# Editing a minibinder against the permease protein UgpE

The starting design is a helical minibinder of 88 residues, set mainly against a helical stretch and adjoining loop of its target. That target is UgpE, a glycerol-3-phosphate ABC transporter permease from Actinomycetes, possibly represented here by a single domain. All structures and binding outcomes below are computational predictions, presumably reasonable guesses but not measured results.

Target sequence: MAADDWLYLVTDIEVDGPWPGPNSMRSFASVAVRETGEEVDAFEAVLEPLPGAAPHPDTLAWFQGHPEAWAAATTDPEPVPEVMSRWVEWVRSLPRPRAFAASPIAFDGTWMDHYLRRFTRYGLTQGPYETDTLFDHGALCLRSYAAAVLGRPVGEISPHTLPPEWLGEAGHTHRAIDDARGYAHLLGELMRRSGAVR

Starting design: MISEELKKEIEPYKDELKEIAKEVIKEYGVDPKNPRNVGANILFKIQISADEGELTKLEELVYNAFRRLRKKYPIKDMILAVASIIKD

In silico complex, binder last:
Amino acid sequence: MAADDWLYLVTDIEVDGPWPGPNSMRSFASVAVRETGEEVDAFEAVLEPLPGAAPHPDTLAWFQGHPEAWAAATTDPEPVPEVMSRWVEWVRSLPRPRAFAASPIAFDGTWMDHYLRRFTRYGLTQGPYETDTLFDHGALCLRSYAAAVLGRPVGEISPHTLPPEWLGEAGHTHRAIDDARGYAHLLGELMRRSGAVR
Amino acid sequence: MISEELKKEIEPYKDELKEIAKEVIKEYGVDPKNPRNVGANILFKIQISADEGELTKLEELVYNAFRRLRKKYPIKDMILAVASIIKD
């Protein structure tokens, strides 16, 4: 790979409430793709709840109405420190330059950063003098990017308002890896339409 | 469709699954004529119990089986196999 070819780690999460700490991230996936949309590698994990955490009652009630989504997000969980360490080693094994991407970045990024800082020595972004970092860019927001490409207000961008073919295969399945692959396909569309790919 | 191998691996837990099915139908008001939704609710209930450290002995047997099978089969296939077993 050429030194200037970026790798994008498109990440999606499933959480049991709005607050990292009181609530838990129950699964996540990262799909490493080139700006063309070519998938290079993937990481998927299901996590045990954080010690002392509980699902938010409203979120649990929603999952009770969608038990297949709960099963996909939570079955056969692994200890959180082991998962986060394994994800860090996986990221470090990938070529640079690397970017972290999500839709929206502030949701998935905040949860991932919380887990990284709590269970590892890393974060998505680090101080200006740190040299041992995971990403060359920790904050690519696919929702904001899509808004710019479509010429629409960012508040109007969602999976339901995007052209369906931009997400690849049909719809969200509540399984993080499937959703991450949909957003990885979106990245390729956005790069192509913005002229970032040649 | 679901594999015959997966059905055979779940079959030994048929009685346990049917007992848990009765509990989820009653507790969650699930339609017993929708075995796929009943099956999904079985996985839901068992994982909640596991997270809380409150698995019953019956639930624990099924939970351990699900953990082994999850490594080989997608969740959709597991739900469909449970649905098939409890329907019989």
């Amino acid at each position: 790979m050429a030194a200037d070819d970026w790798l994008y780690l498109v990440t999606d999460i499933e959480v049991d409430g709005p607050w990292p700490g009181p609530n838990s991230m129950r699964s996540f996936a990262s799909v490493a793709v080139r700006e063309t949309g070519e998938e290079v590698d993937a990481f998927e994990a299901v996590l045990e709840p954080l010690p002392g955490a509980a699902p938010h009652p409203d979120t649990l009630a929603w999952f009770q109405g969608h038990p297949e989504a709960w099963a996909a997000a939570t079955t056969d969980p692994e200890p959180v420190p082991e998962v986060m360490s394994r994800w860090v080693e996986w990221v470090r094994s990938l070529p640079r330059p690397r970017a972290f991407a999500a839709s929206p970045i502030a949701f998935d990024g905040t949860w991932m950063d919380h887990y990284l800082r709590r269970f590892t020595r890393y974060g998505l972004t680090q101080g200006p003098y740190e040299t041992d970092t995971l990403f060359d860019h920790g904050a690519l927001c696919l929702r904001s990017y899509a808004a710019a490409v479509l010429g629409r207000p960012v508040g109007e961008i969602s999976p339901h308002t995007l052209p369906p073919e931009w997400l690849g295969e049909a719809g969200h399945t509540h399984r993080a890896i499937d959703d991450a692959r949909g957003y990885a396909h979106l990245l390729g569309e956005l790069m192509r339409r913005s002229g970032a790919v040649r | 469709m679901i594999s015959e191998e997966l059905k055979k691996e779940i079959e030994p837990y048929k009685d346990e699954l049917k007992e848990i099915a009765k509990e989820v139908i009653k507790e969650y008001g699930v339609d017993p004529k929708n075995p796929r939704n009943v099956g999904a609710n079985i996985l839901f209930k068992i994982q909640i119990s596991a997270d809380e450290g409150e698995l019953t002995k019956l639930e624990e047997l099924v939970y351990n089986a699900f953990r082994r099978l999850r490594k080989k089969y997608p969740i959709k296939d597991m739900i469909l196999a449970v649905a098939s077993i409890i329907k019989d």

On the binder's third helix, Phe44 nestles among target Leu60, Phe63, Gln64 and Trp70, while Arg36 and Asp51 form salt bridges with target Glu68 and Arg26, respectively. The fourth helix brings Arg67, Arg70 and Lys71 to target Asp76.

Each mutant is built on and compared with the reference, the best design so far. Residues belong to the binder unless marked as the target's.

## Val43, Phe47 and Tyr75

Valine in place of Leu43, phenylalanine in place of Gln47 and tyrosine in place of Ile75 are expected to hurt binding. The original side chains cover target Ala71, Thr74 and Thr75. The mutant cannot be placed reliably, so a poorer fit there is only a guess.

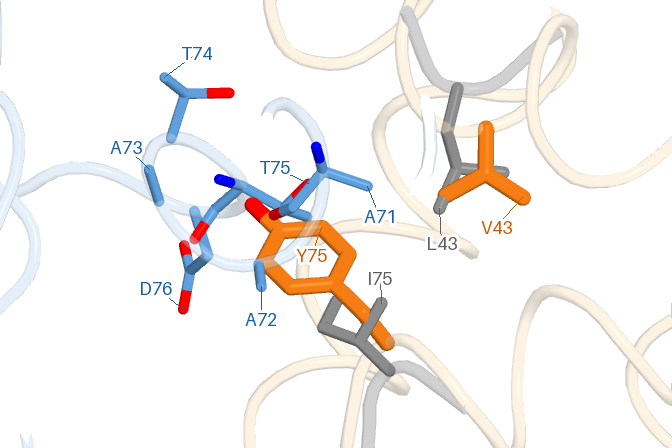
Tyr75 and Val43 are overlaid on the reference pose near target Ala71 and Thr75, with old side chains gray, new ones orange and target residues blue. Here and below, any dashes link polar atoms that lie close in one sampled model; some don't hold up in repeat predictions, and the text doesn't count them.

## Gln48, Glu51 and Val75

With glutamine in place of Ile48, glutamate in place of Asp51 and valine in place of Ile75, the modelled interaction gets weaker. No dependable pose emerges. A polar group beside target Trp70, or a longer acid facing target Arg26, could be responsible.

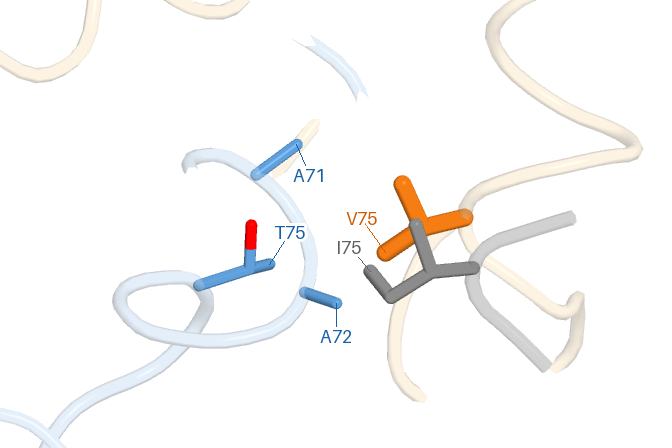
Valine replaces Ile75 near target Ala71, Ala72 and Thr75.

## Arg71

Arginine in place of Lys71 is predicted to boost binding. It keeps the salt bridge to target Asp76 and also packs against that residue, plausibly because its flat guanidinium group offers more surface than lysine's amine. This mutant becomes the reference.

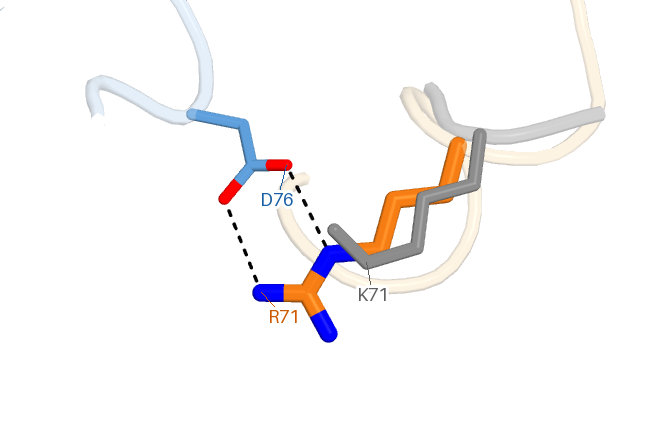
Arginine replaces Lys71 beside target Asp76.

## Lys60

Lysine in place of Glu60 makes the modelled interaction much weaker. Glu60 has no consistent target contact, and the mutant's placement is uncertain, so contacts do not explain the cost of this charge reversal.

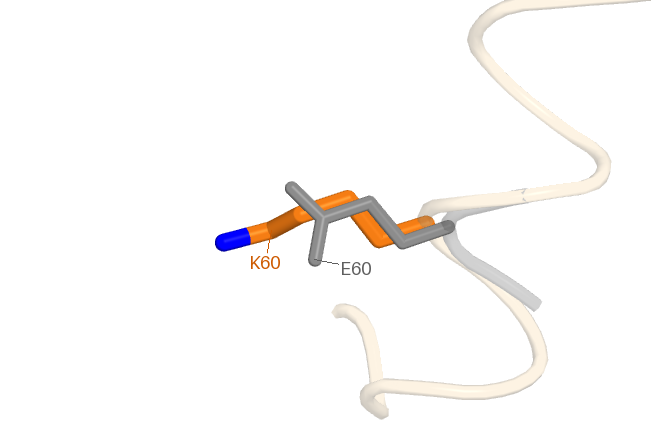
Lysine replaces Glu60, with no target residue near enough to draw.

## Leu41, Met51 and Asn71

Leucine in place of Asn41, methionine in place of Asp51 and asparagine in place of Arg71 sharply diminish predicted binding. In the reference, Asn41 hydrogen-bonds to target Gln64 and the other two form salt bridges. The replacements lack the chemistry for those bonds, and the pose is unresolved.

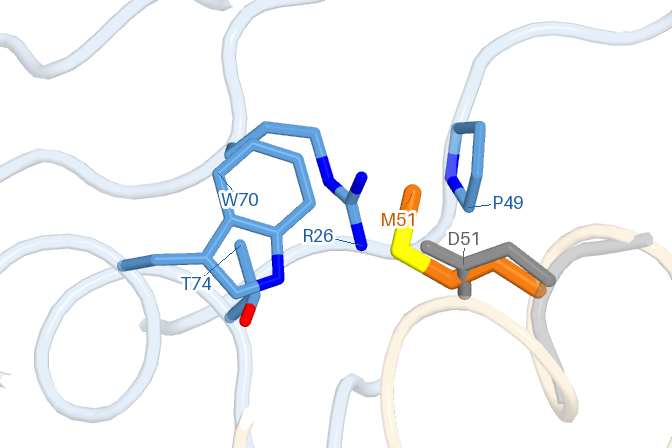
Met51 is overlaid on the reference's Asp51 near target Arg26 and Pro49.

## Trp51

Tryptophan in place of Asp51 is expected to hurt badly. Aspartate pairs with target Arg26 and rests on target Pro49. A bulky neutral ring cannot supply that charge, which may be why no convincing complex appears.

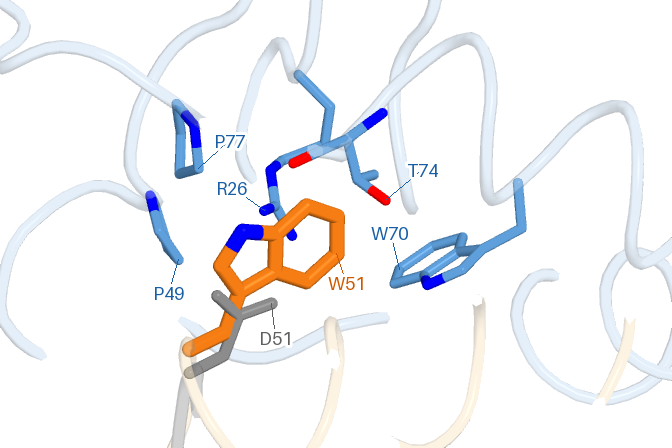
Trp51 is overlaid on the reference's Asp51 near target Arg26, Pro49 and Trp70.

## Met43, Glu48 and Lys70

Methionine in place of Leu43, glutamate in place of Ile48 and lysine in place of Arg70 leave the modelled interaction far weaker. The new contacts are unknown. Putting a charge where Ile48 meets target Trp70 looks costly, though the two milder edits cannot be cleared.

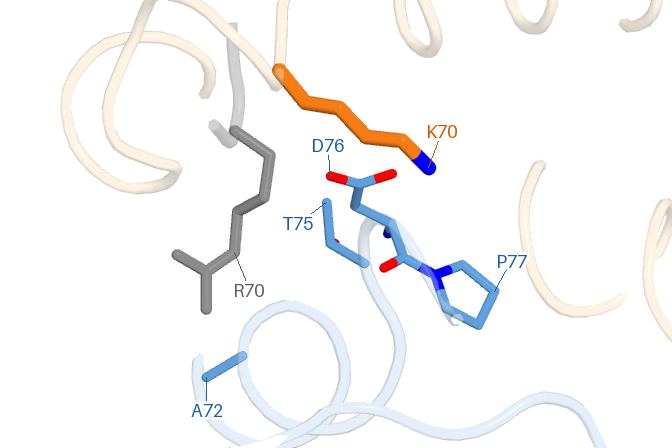
Lysine replaces Arg70 near target Thr75 and Asp76.

## Tyr43, Gly48 and Glu67

With tyrosine in place of Leu43, glycine in place of Ile48 and glutamate in place of Arg67, predicted binding diminishes steeply. Glycine removes a side chain that touches target Trp70, and glutamate may repel target Asp76. Without a trustworthy pose, neither can be singled out.

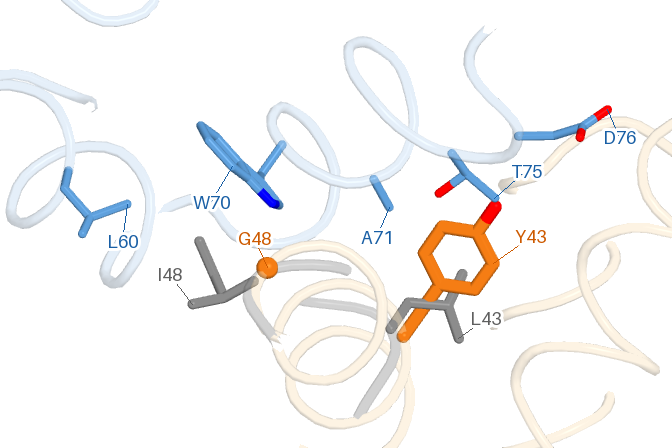
The Tyr43 and Gly48 edits are laid onto the reference pose near target Leu60, Trp70 and Ala71.

## Tyr40, Glu71 and Trp79

Tyrosine in place of Ala40, glutamate in place of Arg71 and tryptophan in place of Ile79 are expected to hurt greatly. The mutant finds no clear seat. Its large rings may crowd target Pro67 and Glu68, while an acid replaces a positive partner of target Asp76.

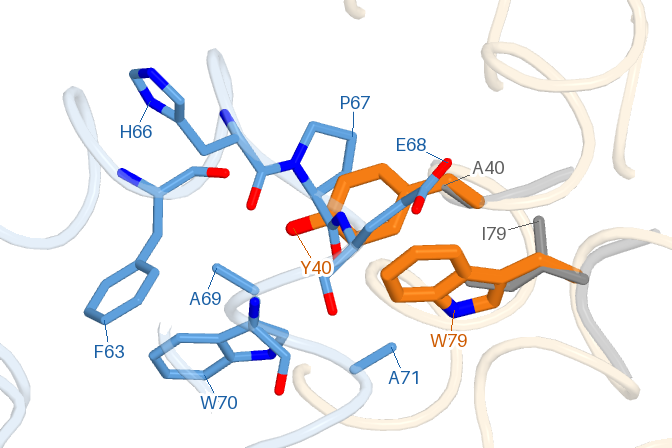
The Tyr40 and Trp79 edits are laid onto the reference pose near target Pro67 and Glu68.

## Glu51

Glutamate in place of Asp51 is predicted to diminish binding severely. The charge is unchanged, yet the pose becomes unreliable. One extra methylene may spoil the fit against target Arg26 and Pro49, suggesting that length matters here too.

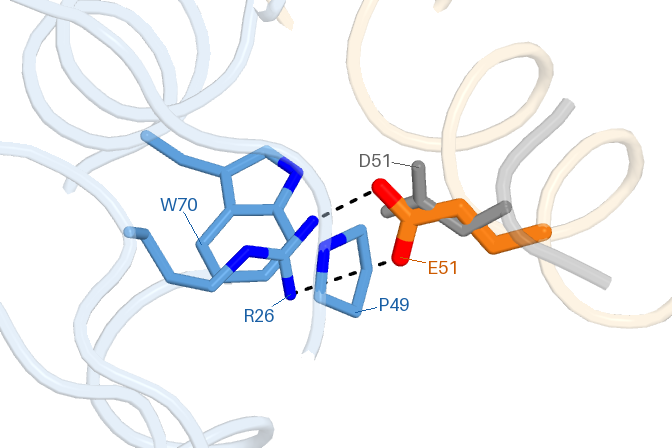
Glutamate replaces Asp51 near target Arg26, Pro49 and Trp70.

## Ile36, Ser43 and Leu47

Given isoleucine in place of Arg36, serine in place of Leu43 and leucine in place of Gln47, the modelled interaction gets much weaker. Isoleucine cannot form the salt bridge to target Glu68, and serine offers target Ala71 little nonpolar surface. Either might matter, but the new arrangement is unclear.

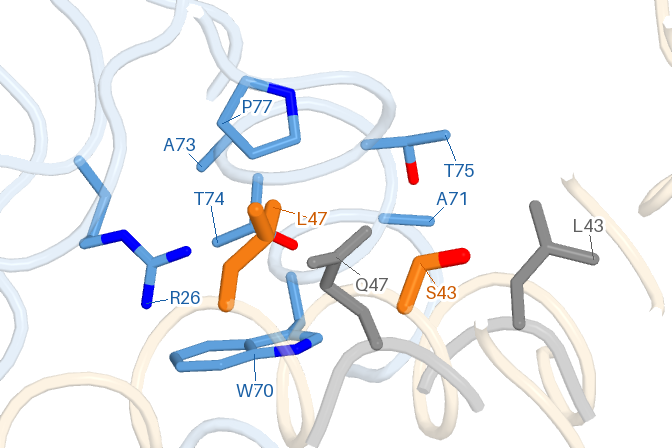
The Leu47 and Ser43 edits are laid onto the reference pose near target Ala71 and Thr74.

## Tyr51, His70 and Asn71

Tyrosine in place of Asp51, histidine in place of Arg70 and asparagine in place of Arg71 are expected to hurt a great deal. Together they strip charged partners from target Arg26 and Asp76, a plausible reason the binder has no well-defined position.

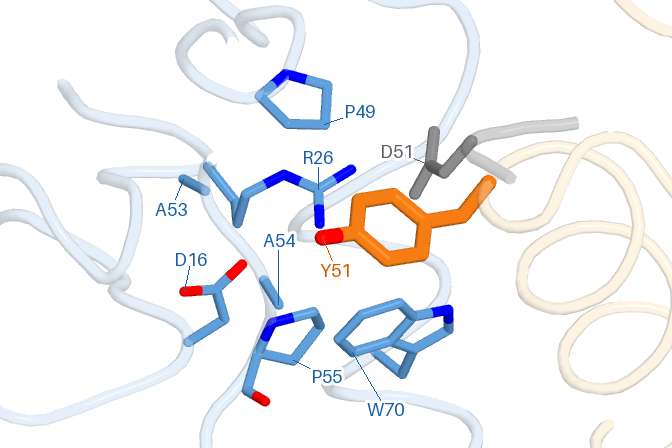
Tyrosine replaces Asp51 near target Arg26, Pro49 and Trp70.

## Val75

Valine in place of Ile75 leaves predicted binding about the same. The shorter side chain keeps target Ala71 but lets go of target Ala72 and Thr75, and Arg71 loses its packing against target Asp76. These contacts seem dispensable, so packing alone may not explain arginine's earlier advantage. The reference keeps Ile75.

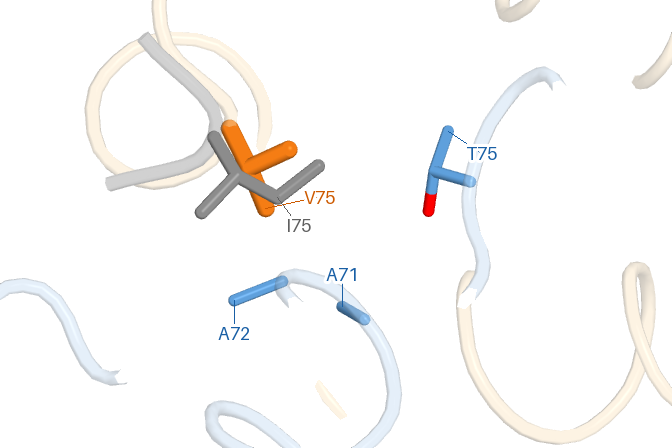
Valine replaces Ile75 beside target Ala71, Ala72 and Thr75.

## Leu41

With leucine in place of Asn41, the modelled interaction gets far weaker. Asparagine touches target Pro67 and hydrogen-bonds to target Gln64. Losing that bond may matter in this particular background, although the mutant's pose is too uncertain to tell.

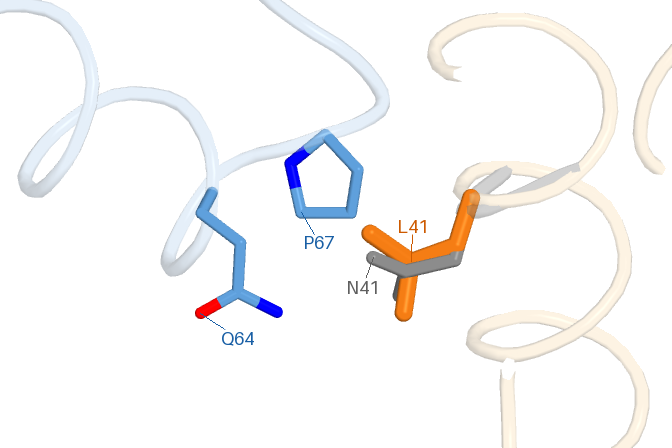
Leu41 is overlaid on the reference's Asn41 near target Gln64 and Pro67.

## Asn71

Asparagine in place of Arg71 greatly diminishes predicted binding. No firm placement remains. Lysine and arginine both bridge to target Asp76, so this short, neutral amide probably lacks the necessary charge and reach.

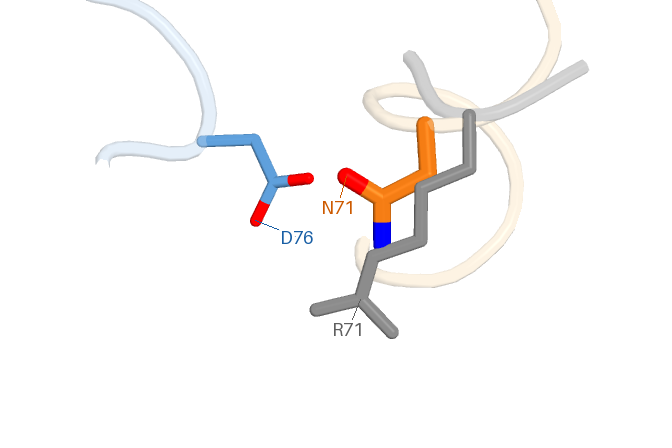
Asn71 is overlaid on the reference's Arg71 beside target Asp76.

## Leu7, Leu41 and Phe43

Leucine in place of Lys7, leucine in place of Asn41 and phenylalanine in place of Leu43 are predicted to boost binding greatly. Leu7, on the first helix, has no regular target contact, like the lysine before it. Leu41 keeps target Pro67 without the hydrogen bond, and Phe43 takes over the packing on target Ala71. Elsewhere, Ile48 now reaches target Leu60, and Arg67 hydrogen-bonds to the backbone of target Pro77.

Perhaps the binder settles more snugly, but no single edit can take the credit. Since Leu41 alone is expected to hurt, its effect appears to be changed or outweighed by its companions. All three edits join Arg71 in the new reference.

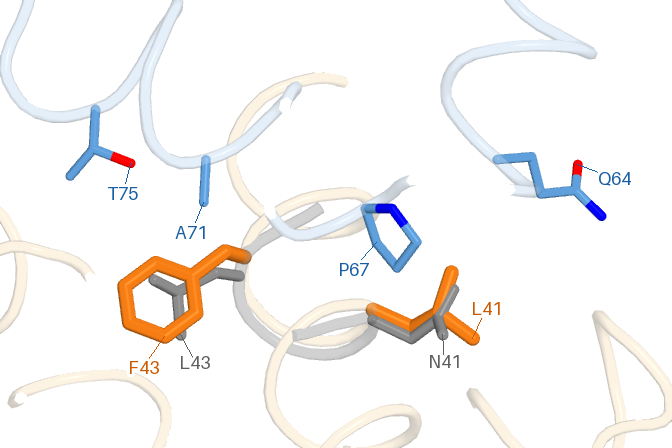
Phe43 and Leu41 replace leucine and asparagine near target Gln64, Pro67, Ala71 and Thr75.

## Arg48, Phe63 and His67

Arginine in place of Ile48, phenylalanine in place of Tyr63 and histidine in place of Arg67 make the modelled interaction much weaker. No credible pose results. Tyr63 only grazes target Pro77, so likelier causes are a charge beside target Leu60 and Trp70, or the loss of Arg67's bonds to target Asp76 and Pro77.

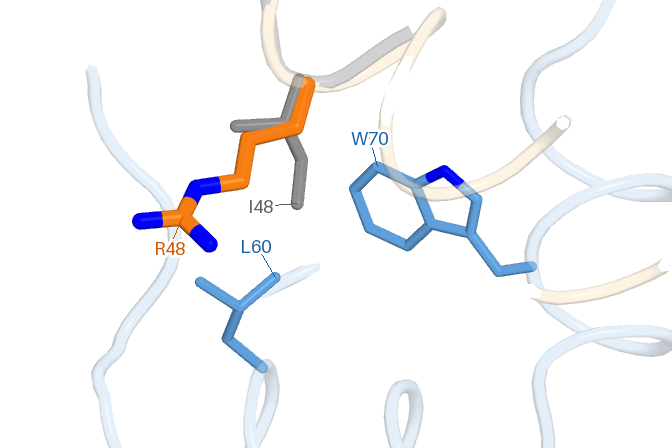
Arg48 is overlaid on the reference's Ile48 near target Leu60 and Trp70.

## Val44

Valine in place of Phe44 is expected to hurt. It keeps target Trp70 and picks up target Ala71, but gives up target Leu60, Phe63 and Gln64. Tyr28 and Leu41 now touch target Trp70 and Asn37 meets target Pro67, while Phe43 and Ile48 lose their packing. The interface seems to shift around the missing ring without making up for it.

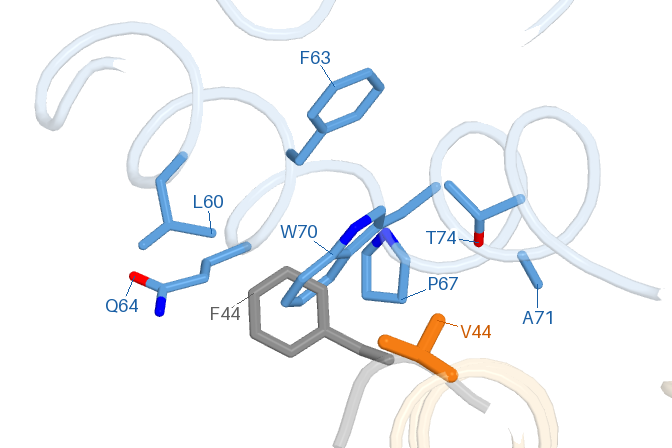
Valine replaces Phe44 among target Leu60, Phe63, Gln64, Trp70 and Ala71.

## The final design and what the target wants

The best design carries Leu7, Leu41, Phe43 and Arg71. Its modelled interaction is far stronger than the starting design's, and its interface is predicted with confidence.

Final sequence: MISEELLKEIEPYKDELKEIAKEVIKEYGVDPKNPRNVGALIFFKIQISADEGELTKLEELVYNAFRRLRRKYPIKDMILAVASIIKD

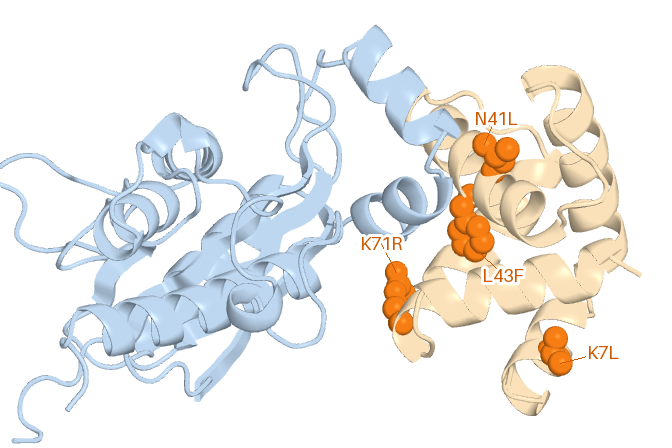
The final complex shows the target in pale blue and the binder in pale orange, with side chains changed from the start as orange spheres.

The predictions favor a hydrophobic center on the third helix, with a large ring at 44 and isoleucine at 48 against target Leu60 and Trp70. Leu41 and Phe43, lying over target Pro67 and Ala71, are favored as a set with Leu7.

Around that center, they favor matched charges: the short acid Asp51 for target Arg26, and a long positive side chain at 71, preferably arginine, for target Asp76. Arg36, Arg67 and Arg70 look worth keeping, although they, like Ile48, are changed only in combinations. Position 75 accepts isoleucine or valine.

The predictions argue against shrinking Phe44, enlarging Asp51, removing the charge at 71, introducing Leu41 alone, or reversing the charge of Glu60 despite its lack of a steady target contact.